# Shaping a nanobody against a bacterial nucleotidyltransferase domain

Our target is a bacterial nucleotidyltransferase domain-containing protein.

Here is its sequence: MRPYIEAYRRRIRGARVSRRQRAELARELALGCAQKLADEFGATRVYLCGSLAEGRFRLTSDIDLAVEGLAPEKFFKASAAIARFARDFDVDLIPFETYKYQAEILEKGQILYECNREQSVAPAQCCPKKRAGEVE

And here is our starting nanobody: QVQLVESGGGLVQPGGSLRLSCAASGFTISYTIMYWVRQAPGKGPEWLSHMFSYIGYEKYTDSVKGRFTISRDNAKNTLYLQMNSLKPDDTAVYYCVARRLSYTIETYWGQGTQVTVSS

A model of the two together, with the target as the first chain:
């Protein structure tokens, strides 16, 4: 493998990043990836799935995202953009419409973005009409 | 209690500069996506910029790219927007927004700070 990449990763993680801290960072990145897929690639729904969604994320775990509404011809470009964005994490991007185990994602996953909801998140309307909490 | 408090707005001449601040309390910005959003009179809200608070990633909308700079100070738990080469079209209320994922997606808005660019 690439020993300089391993040394670099150890150096970044030399701040004693705990599993909890890495999971928190992964959650931030997952939410950002969902926003990027919506904003730049037209995704209409993005799910978090896998170990991060199920609360069993490990230091070496991938971030698993399932995406709806991503045109098939954009898939490789979107995957490359997400990989570049995520840097220190491996992101698996799954096209939801053709995925064999959709039911598991619907049961155990977590929706990160959904385009037809009236809300204050970035994609459609960032209207400041709700200034109190964010409970939906 | 989560709170975002913007400051640094005001009246400035075209071509001038302002630095907006957003002080966060009740959470650390280290694991949140931080945003600047503005709303001009009679217009819908416009996302200007966002960043990951501890990863050095930042993105800008085209209308402010090259003029505005988002940054943060984790020790002060504060987000900044440096605005240069201001134009009358930049006149708006500027909001700080925080998003994070816990058991649900949490979104917090500040009260906003007015920026007026006028000769």

Every structure and binding outcome we discuss is computed, not measured.

## CDR1 and CDR3 along the target helix

We begin by mutating the nanobody's tyrosine 31 to tryptophan, serine 53 to asparagine and tyrosine 108 to tryptophan. Tyr31 grazes target Gln21, Leu25 and Glu28, while the others have no consistent partner. This variant's affinity is estimated to be lower than that of the start, which remains our baseline. It cannot be placed reliably on the target, so contacts offer no explanation.

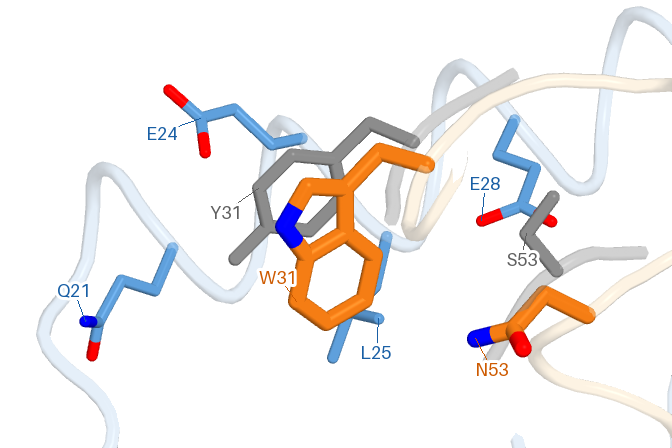
Tyrosine 31 to tryptophan and serine 53 to asparagine, old side chains gray and new orange, with target Gln21, Leu25 and Glu28 in blue. Throughout, dashed lines are the polar contacts of just the one model drawn; the description keeps to bonds found in a majority of the models.

Next, in CDR3, we take leucine 101 to alanine and isoleucine 105 to leucine. The originals rest on target Arg27 and Leu31, respectively, and share target Leu112. Checked in silico, this looks like an upgrade, and it becomes the baseline. The nanobody shifts, with both new residues against target Leu31 and Ala101 still meeting Arg27. A smaller side chain may let the loop settle better, though we cannot separate the two mutations.

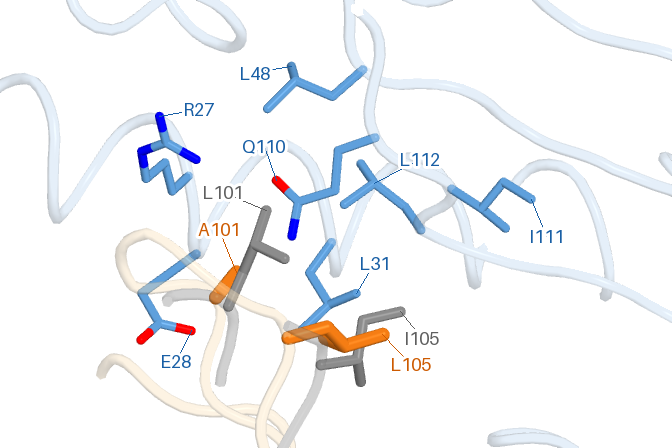
Leucine 101 to alanine and isoleucine 105 to leucine, beside target Arg27, Leu31 and Leu112.

Now take tyrosine 31 to glycine, tyrosine 35 to arginine and arginine 99 to tyrosine. Tyr31 lies against target Leu25, Tyr35 hydrogen-bonds to target Gln35, and Arg99 touches target Leu31 while bonding to Leu112's backbone. By prediction, this probably impairs binding severely. No dependable arrangement emerges, perhaps because two hydrogen-bonding side chains are replaced together.

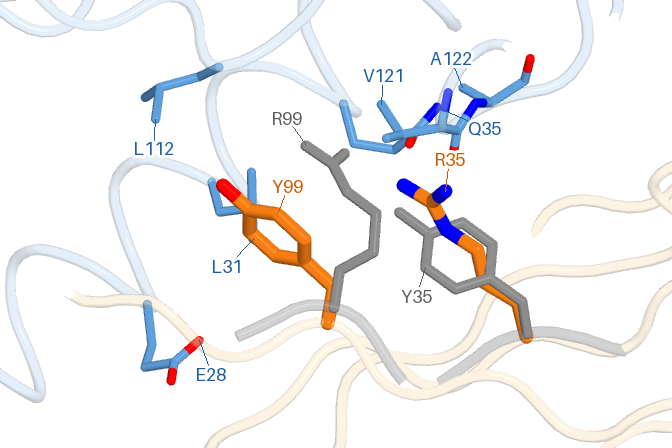
Arginine 99 to tyrosine and tyrosine 35 to arginine, overlaid on the baseline pose near target Leu31, Gln35 and Leu112.

Our next step combines isoleucine 33 to threonine, tyrosine 35 to aspartate and tyrosine 57 to arginine. Ile33 covers target Leu31 and Gly32, and Tyr35 bonds to target Gln35. Tyr57 leans on target Lys36 and Phe85 and hydrogen-bonds to Asp39. Estimated affinity is far below the baseline's. The placement is uncertain, but charged groups plausibly make poor substitutes for these two rings.

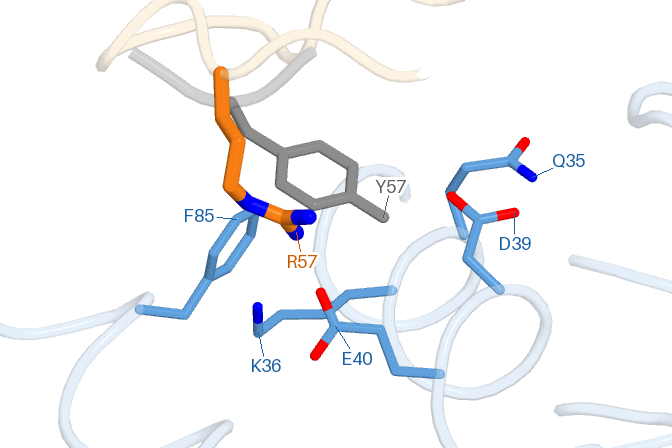
Tyrosine 57 to arginine, overlaid on the baseline pose near target Lys36, Asp39 and Phe85.

## The CDR2 aromatics and neighbouring loops

Consider tyrosine 54 to asparagine, isoleucine 55 to methionine and tyrosine 103 to aspartate. Tyr54 touches target Leu25 and hydrogen-bonds to Asp88, Ile55 meets target Phe85, and Tyr103 brushes target Arg27 and Gln110. In silico, this looks like a downgrade. Met55 and Asp103 keep the old contacts, but Asn54 has no lasting partner, and the nanobody's Arg100 loses its salt bridge to target Glu28. Asparagine may simply be too short here.

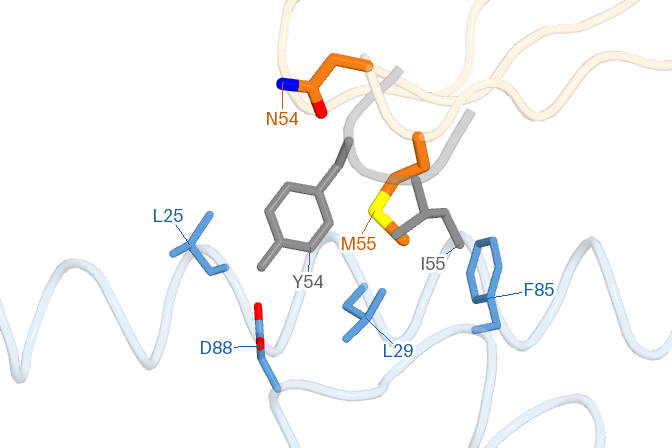
Tyrosine 54 to asparagine and isoleucine 55 to methionine, with target Leu25, Phe85 and Asp88.

What about phenylalanine 52 to histidine, tyrosine 54 to isoleucine and threonine 104 to histidine? Phe52 sits on target Leu29, Gly32 and Phe85, Tyr54 spans target Leu25 and Asp88, and Thr104 skims target Gln110. The modelling says this probably impairs binding. In a shifted pose, His52 keeps target Phe85 and bonds to Glu28's backbone, while Ile54 and His104 only graze target Leu25 and Gln110, respectively. The new bond apparently cannot repay the lost contacts.

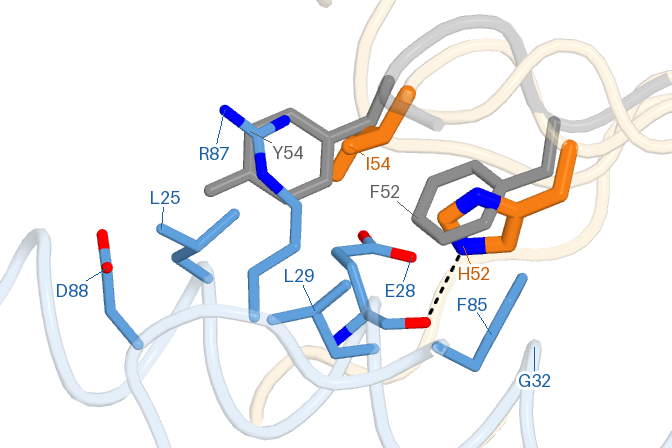
Phenylalanine 52 to histidine and tyrosine 54 to isoleucine, among target Leu25, Glu28, Leu29 and Phe85.

We then try tyrosine 31 to leucine, tyrosine 103 to phenylalanine and leucine 105 to tyrosine. Tyr31 meets target Leu25, Tyr103 brushes target Arg27 and Gln110, and Leu105 meets target Leu31. Affinity is estimated to be lower than the baseline's. The nanobody moves, Phe103 rests on target Arg27 and bonds through its backbone to Gln110, and Tyr105 adds target Leu112. But Leu31 of the nanobody leaves target Leu25, and Arg100's salt bridge breaks, which may outweigh those gains.

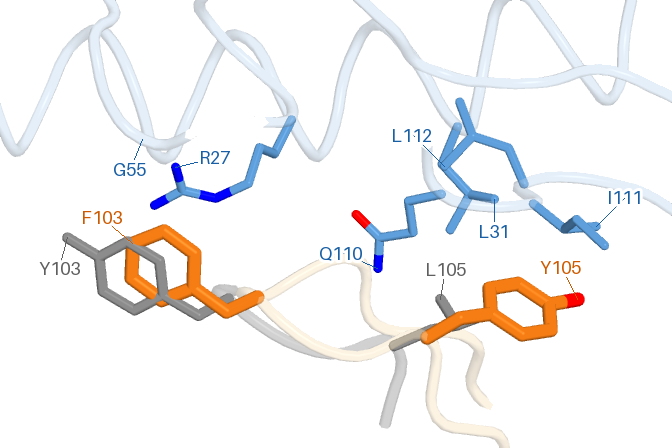
Leucine 105 to tyrosine and tyrosine 103 to phenylalanine, near target Arg27, Leu31, Gln110 and Leu112.

Now we pair tyrosine 54 to histidine with tyrosine 57 to asparagine. Besides packing, these tyrosines hydrogen-bond to target Asp88 and Asp39, respectively. Checked computationally, this looks like a major downgrade. We get no trustworthy placement; possibly the shorter replacements cannot supply both packing and reach.

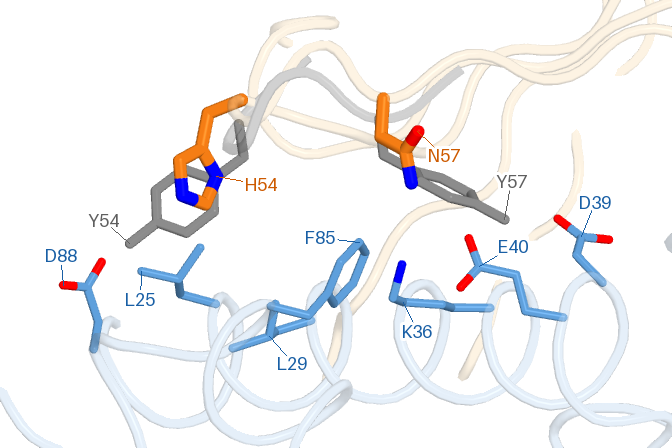
Tyrosine 54 to histidine and tyrosine 57 to asparagine, overlaid on the baseline pose near target Asp39, Phe85 and Asp88.

Next come phenylalanine 52 to tyrosine, tyrosine 57 to glutamine and tyrosine 103 to phenylalanine. Phe52 covers target Leu29, Gly32 and Phe85, Tyr57 engages target Lys36, Asp39 and Phe85, and Tyr103 makes only glancing contact. This probably impairs binding greatly, according to the prediction. The pose changes: Tyr52 takes over Tyr57's partners, Gln57 hydrogen-bonds to target Lys36 and Glu40, and Phe103 stays peripheral. The likely costs are the ring at 52 leaving target Leu29 and Gly32, and Tyr54 losing target Asp88.

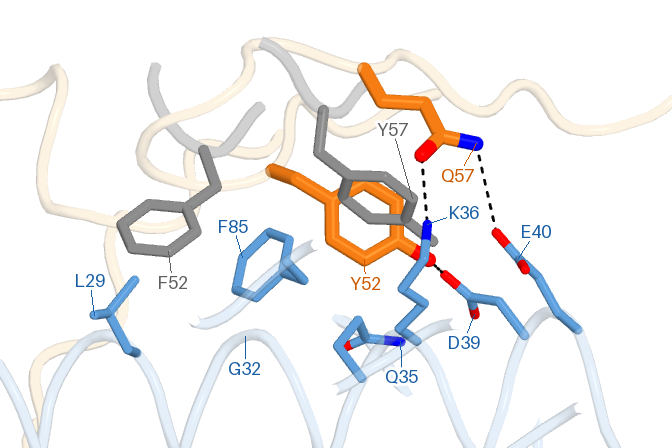
Phenylalanine 52 to tyrosine and tyrosine 57 to glutamine, with target Lys36, Asp39, Glu40 and Phe85.

## Around the target's Gln35 and Glu28

This step takes tyrosine 31 to proline, tyrosine 35 to valine and arginine 100 to aspartate. Their target partners are Leu25, Gln35 and Glu28, in that order. Estimated affinity falls far below the baseline's. Without a reliable pose we can only infer why: valine's side chain cannot hydrogen-bond, and aspartate could repel target Glu28.

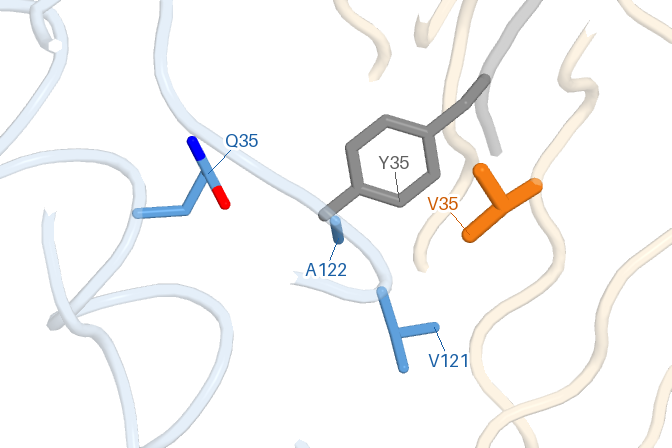
Tyrosine 35 to valine, beside target Gln35, Val121 and Ala122.

Now try isoleucine 33 to leucine, isoleucine 55 to leucine and tyrosine 108 to arginine. Ile33 touches target Leu31 and Gly32, Ile55 touches target Phe85, and Tyr108 has no regular partner. In silico, this looks like an upgrade, and we carry all three forward. Leu33 meets target Gln35, Leu55 spans target Leu29 and Phe85, and Arg108 stays unengaged. Ala101's backbone gains a bond to target Glu28 as Arg100's salt bridge goes. Leucine branches farther from the backbone, which may fit the helix better, but no mutation is isolated.

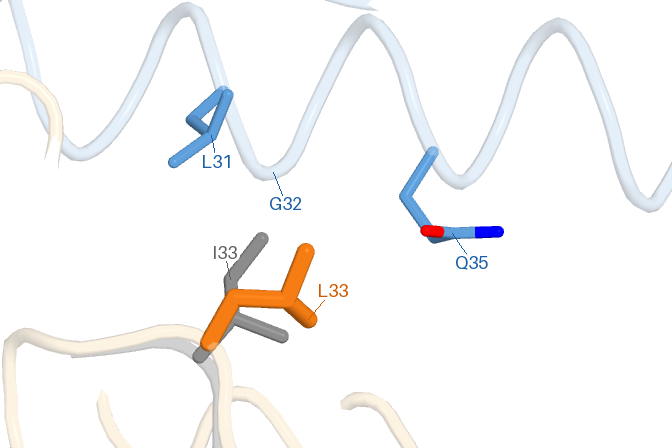
Isoleucine 33 to leucine, with target Leu31, Gly32 and Gln35.

From there we change leucine 33 to isoleucine and arginine 100 to asparagine. Leu33 rests on target Gln35, while Arg100 now only skims target Glu28 and Leu31. The calculation says this probably impairs binding badly. No convincing pose appears to explain it, and since earlier baselines tolerate Ile33, we cannot simply blame the reversal.

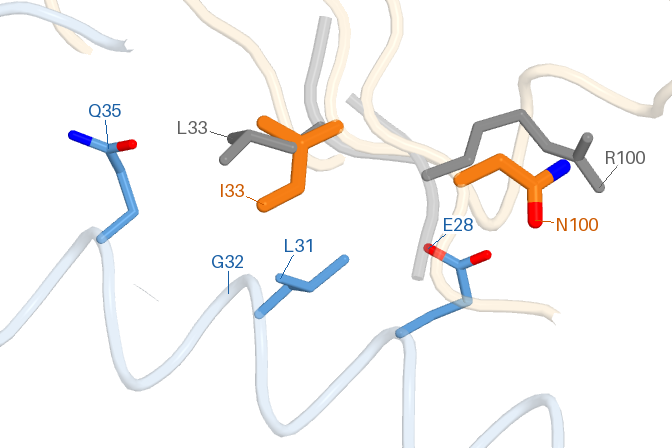
Leucine 33 to isoleucine and arginine 100 to asparagine, near target Glu28, Leu31 and Gln35.

Take tyrosine 31 to arginine and tyrosine 35 to phenylalanine, where the target partners are again Leu25 and Gln35. This variant's affinity is estimated to be far lower than the baseline's. Arg31 still meets target Leu25, but Phe35 merely brushes target Gln35 and Val121. That suggests Tyr35's hydrogen-bonding hydroxyl matters, although the new arginine could contribute.

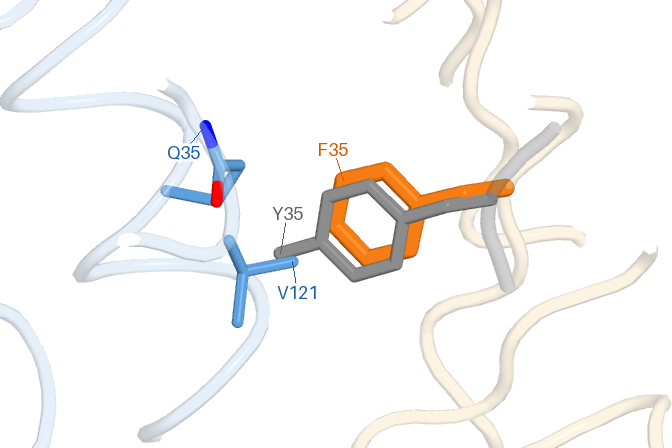
Tyrosine 35 to phenylalanine, beside target Gln35 and Val121.

## CDR3 and the edges of the interface

Next we make serine 30 to asparagine, threonine 104 to glycine and threonine 107 to serine. Ser30 has no stable contact, Thr104 grazes target Gln110, and Thr107 lies on target Val121. Checked in silico, this looks like an upgrade and becomes our baseline. Asn30 and Gly104 add no contacts, but the pose shifts and Ser107 hydrogen-bonds to target Lys129's backbone through both backbone and side chain. Tyr35 and Val97 gain target Pro128, while Ala101 and Leu105 leave target Leu31. Perhaps a more flexible CDR3 pairs more easily with the target's tail.

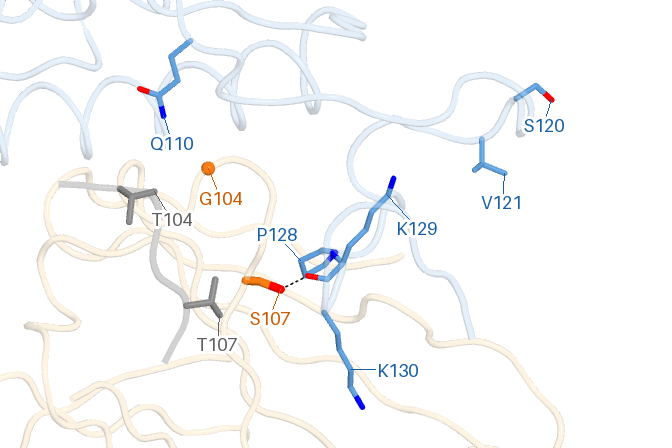
Threonine 107 to serine and threonine 104 to glycine, with target Gln110, Val121, Pro128 and Lys129.

How about lysine 59 to histidine and glutamate 106 to isoleucine? Lys59 touches target Asp39 and forms a salt bridge with Glu40, while Glu106 lies against target Arg131. By prediction, this probably makes little difference to binding, so the baseline stays. His59 keeps only target Asp39, Ile106 disengages, and packing on target Pro128 is lost as the nanobody moves. New contacts with target Ala86 and Glu28 may compensate.

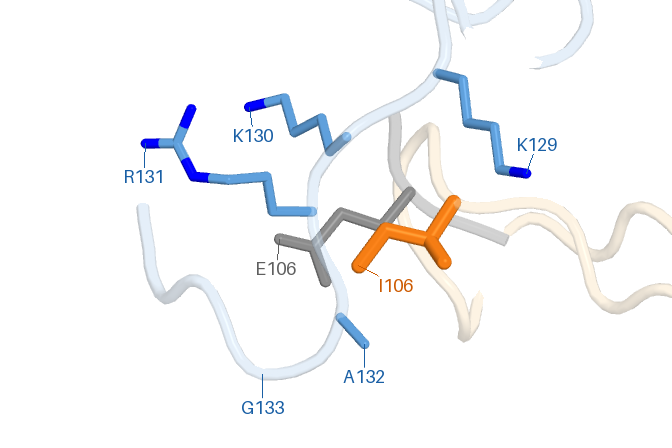
Glutamate 106 to isoleucine, near target Lys129, Lys130 and Arg131.

Now consider leucine 33 to isoleucine, leucine 55 to proline and alanine 101 to leucine. Leu33 meets target Gln35, and Leu55 covers target Leu29, Gly32 and Phe85. Ala101 touches target Arg27, its backbone bonding to Glu28 and Gln110. Estimated affinity is far lower than the baseline's. Ile33 moves to target Leu31, Leu101 gains target Leu112 but loses the Glu28 bond, and Pro55 retains only target Phe85. Tyr54 and Tyr57 also lose packing, so proline may distort CDR2, though all three mutations remain suspects.

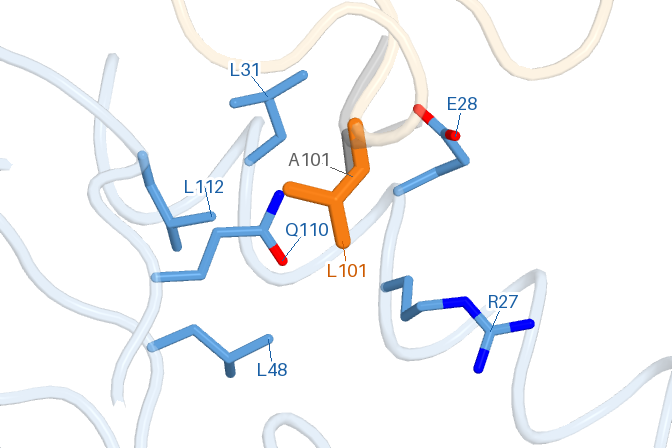
Alanine 101 to leucine, among target Arg27, Glu28, Gln110 and Leu112.

## The whole interface

Our best design comes from the step that introduces Asn30, Gly104 and Ser107, and it inherits Leu33, Leu55, Ala101, Leu105 and Arg108. It is predicted to bind far better than the start, with a confidently modelled interface.

Here is its sequence: QVQLVESGGGLVQPGGSLRLSCAASGFTINYTLMYWVRQAPGKGPEWLSHMFSYLGYEKYTDSVKGRFTISRDNAKNTLYLQMNSLKPDDTAVYYCVARRASYGLESRWGQGTQVTVSS

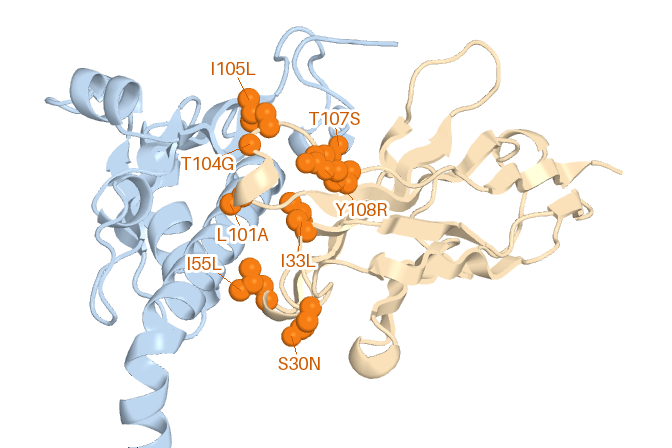
The final complex, target pale blue and nanobody pale orange, with side chains that differ from the start as orange spheres.

So what does this target want? Our mutations always come in groups, so each preference is an inference. Along the target helix from Leu25 to Glu40, and at nearby Phe85, the predictions favor a nanobody offering aromatic Tyr31, Phe52 and Tyr54, with leucines at 33 and 55. They particularly favor Tyr35 and Tyr57, whose hydroxyls can reach target Gln35 and Asp39.

In CDR3, they favor keeping Arg99 and Arg100, facing the target's Leu112 backbone and Glu28, and hydrophobic Leu105 against the target strand. Small residues suit 101, 104 and 107, with backbone hydrogen bonds at 101 and 107. Positions 59 and 106 seem more forgiving. The predictions argue against proline in these loops, an acid opposite target Glu28, and trading the helix-facing aromatics for smaller or charged side chains.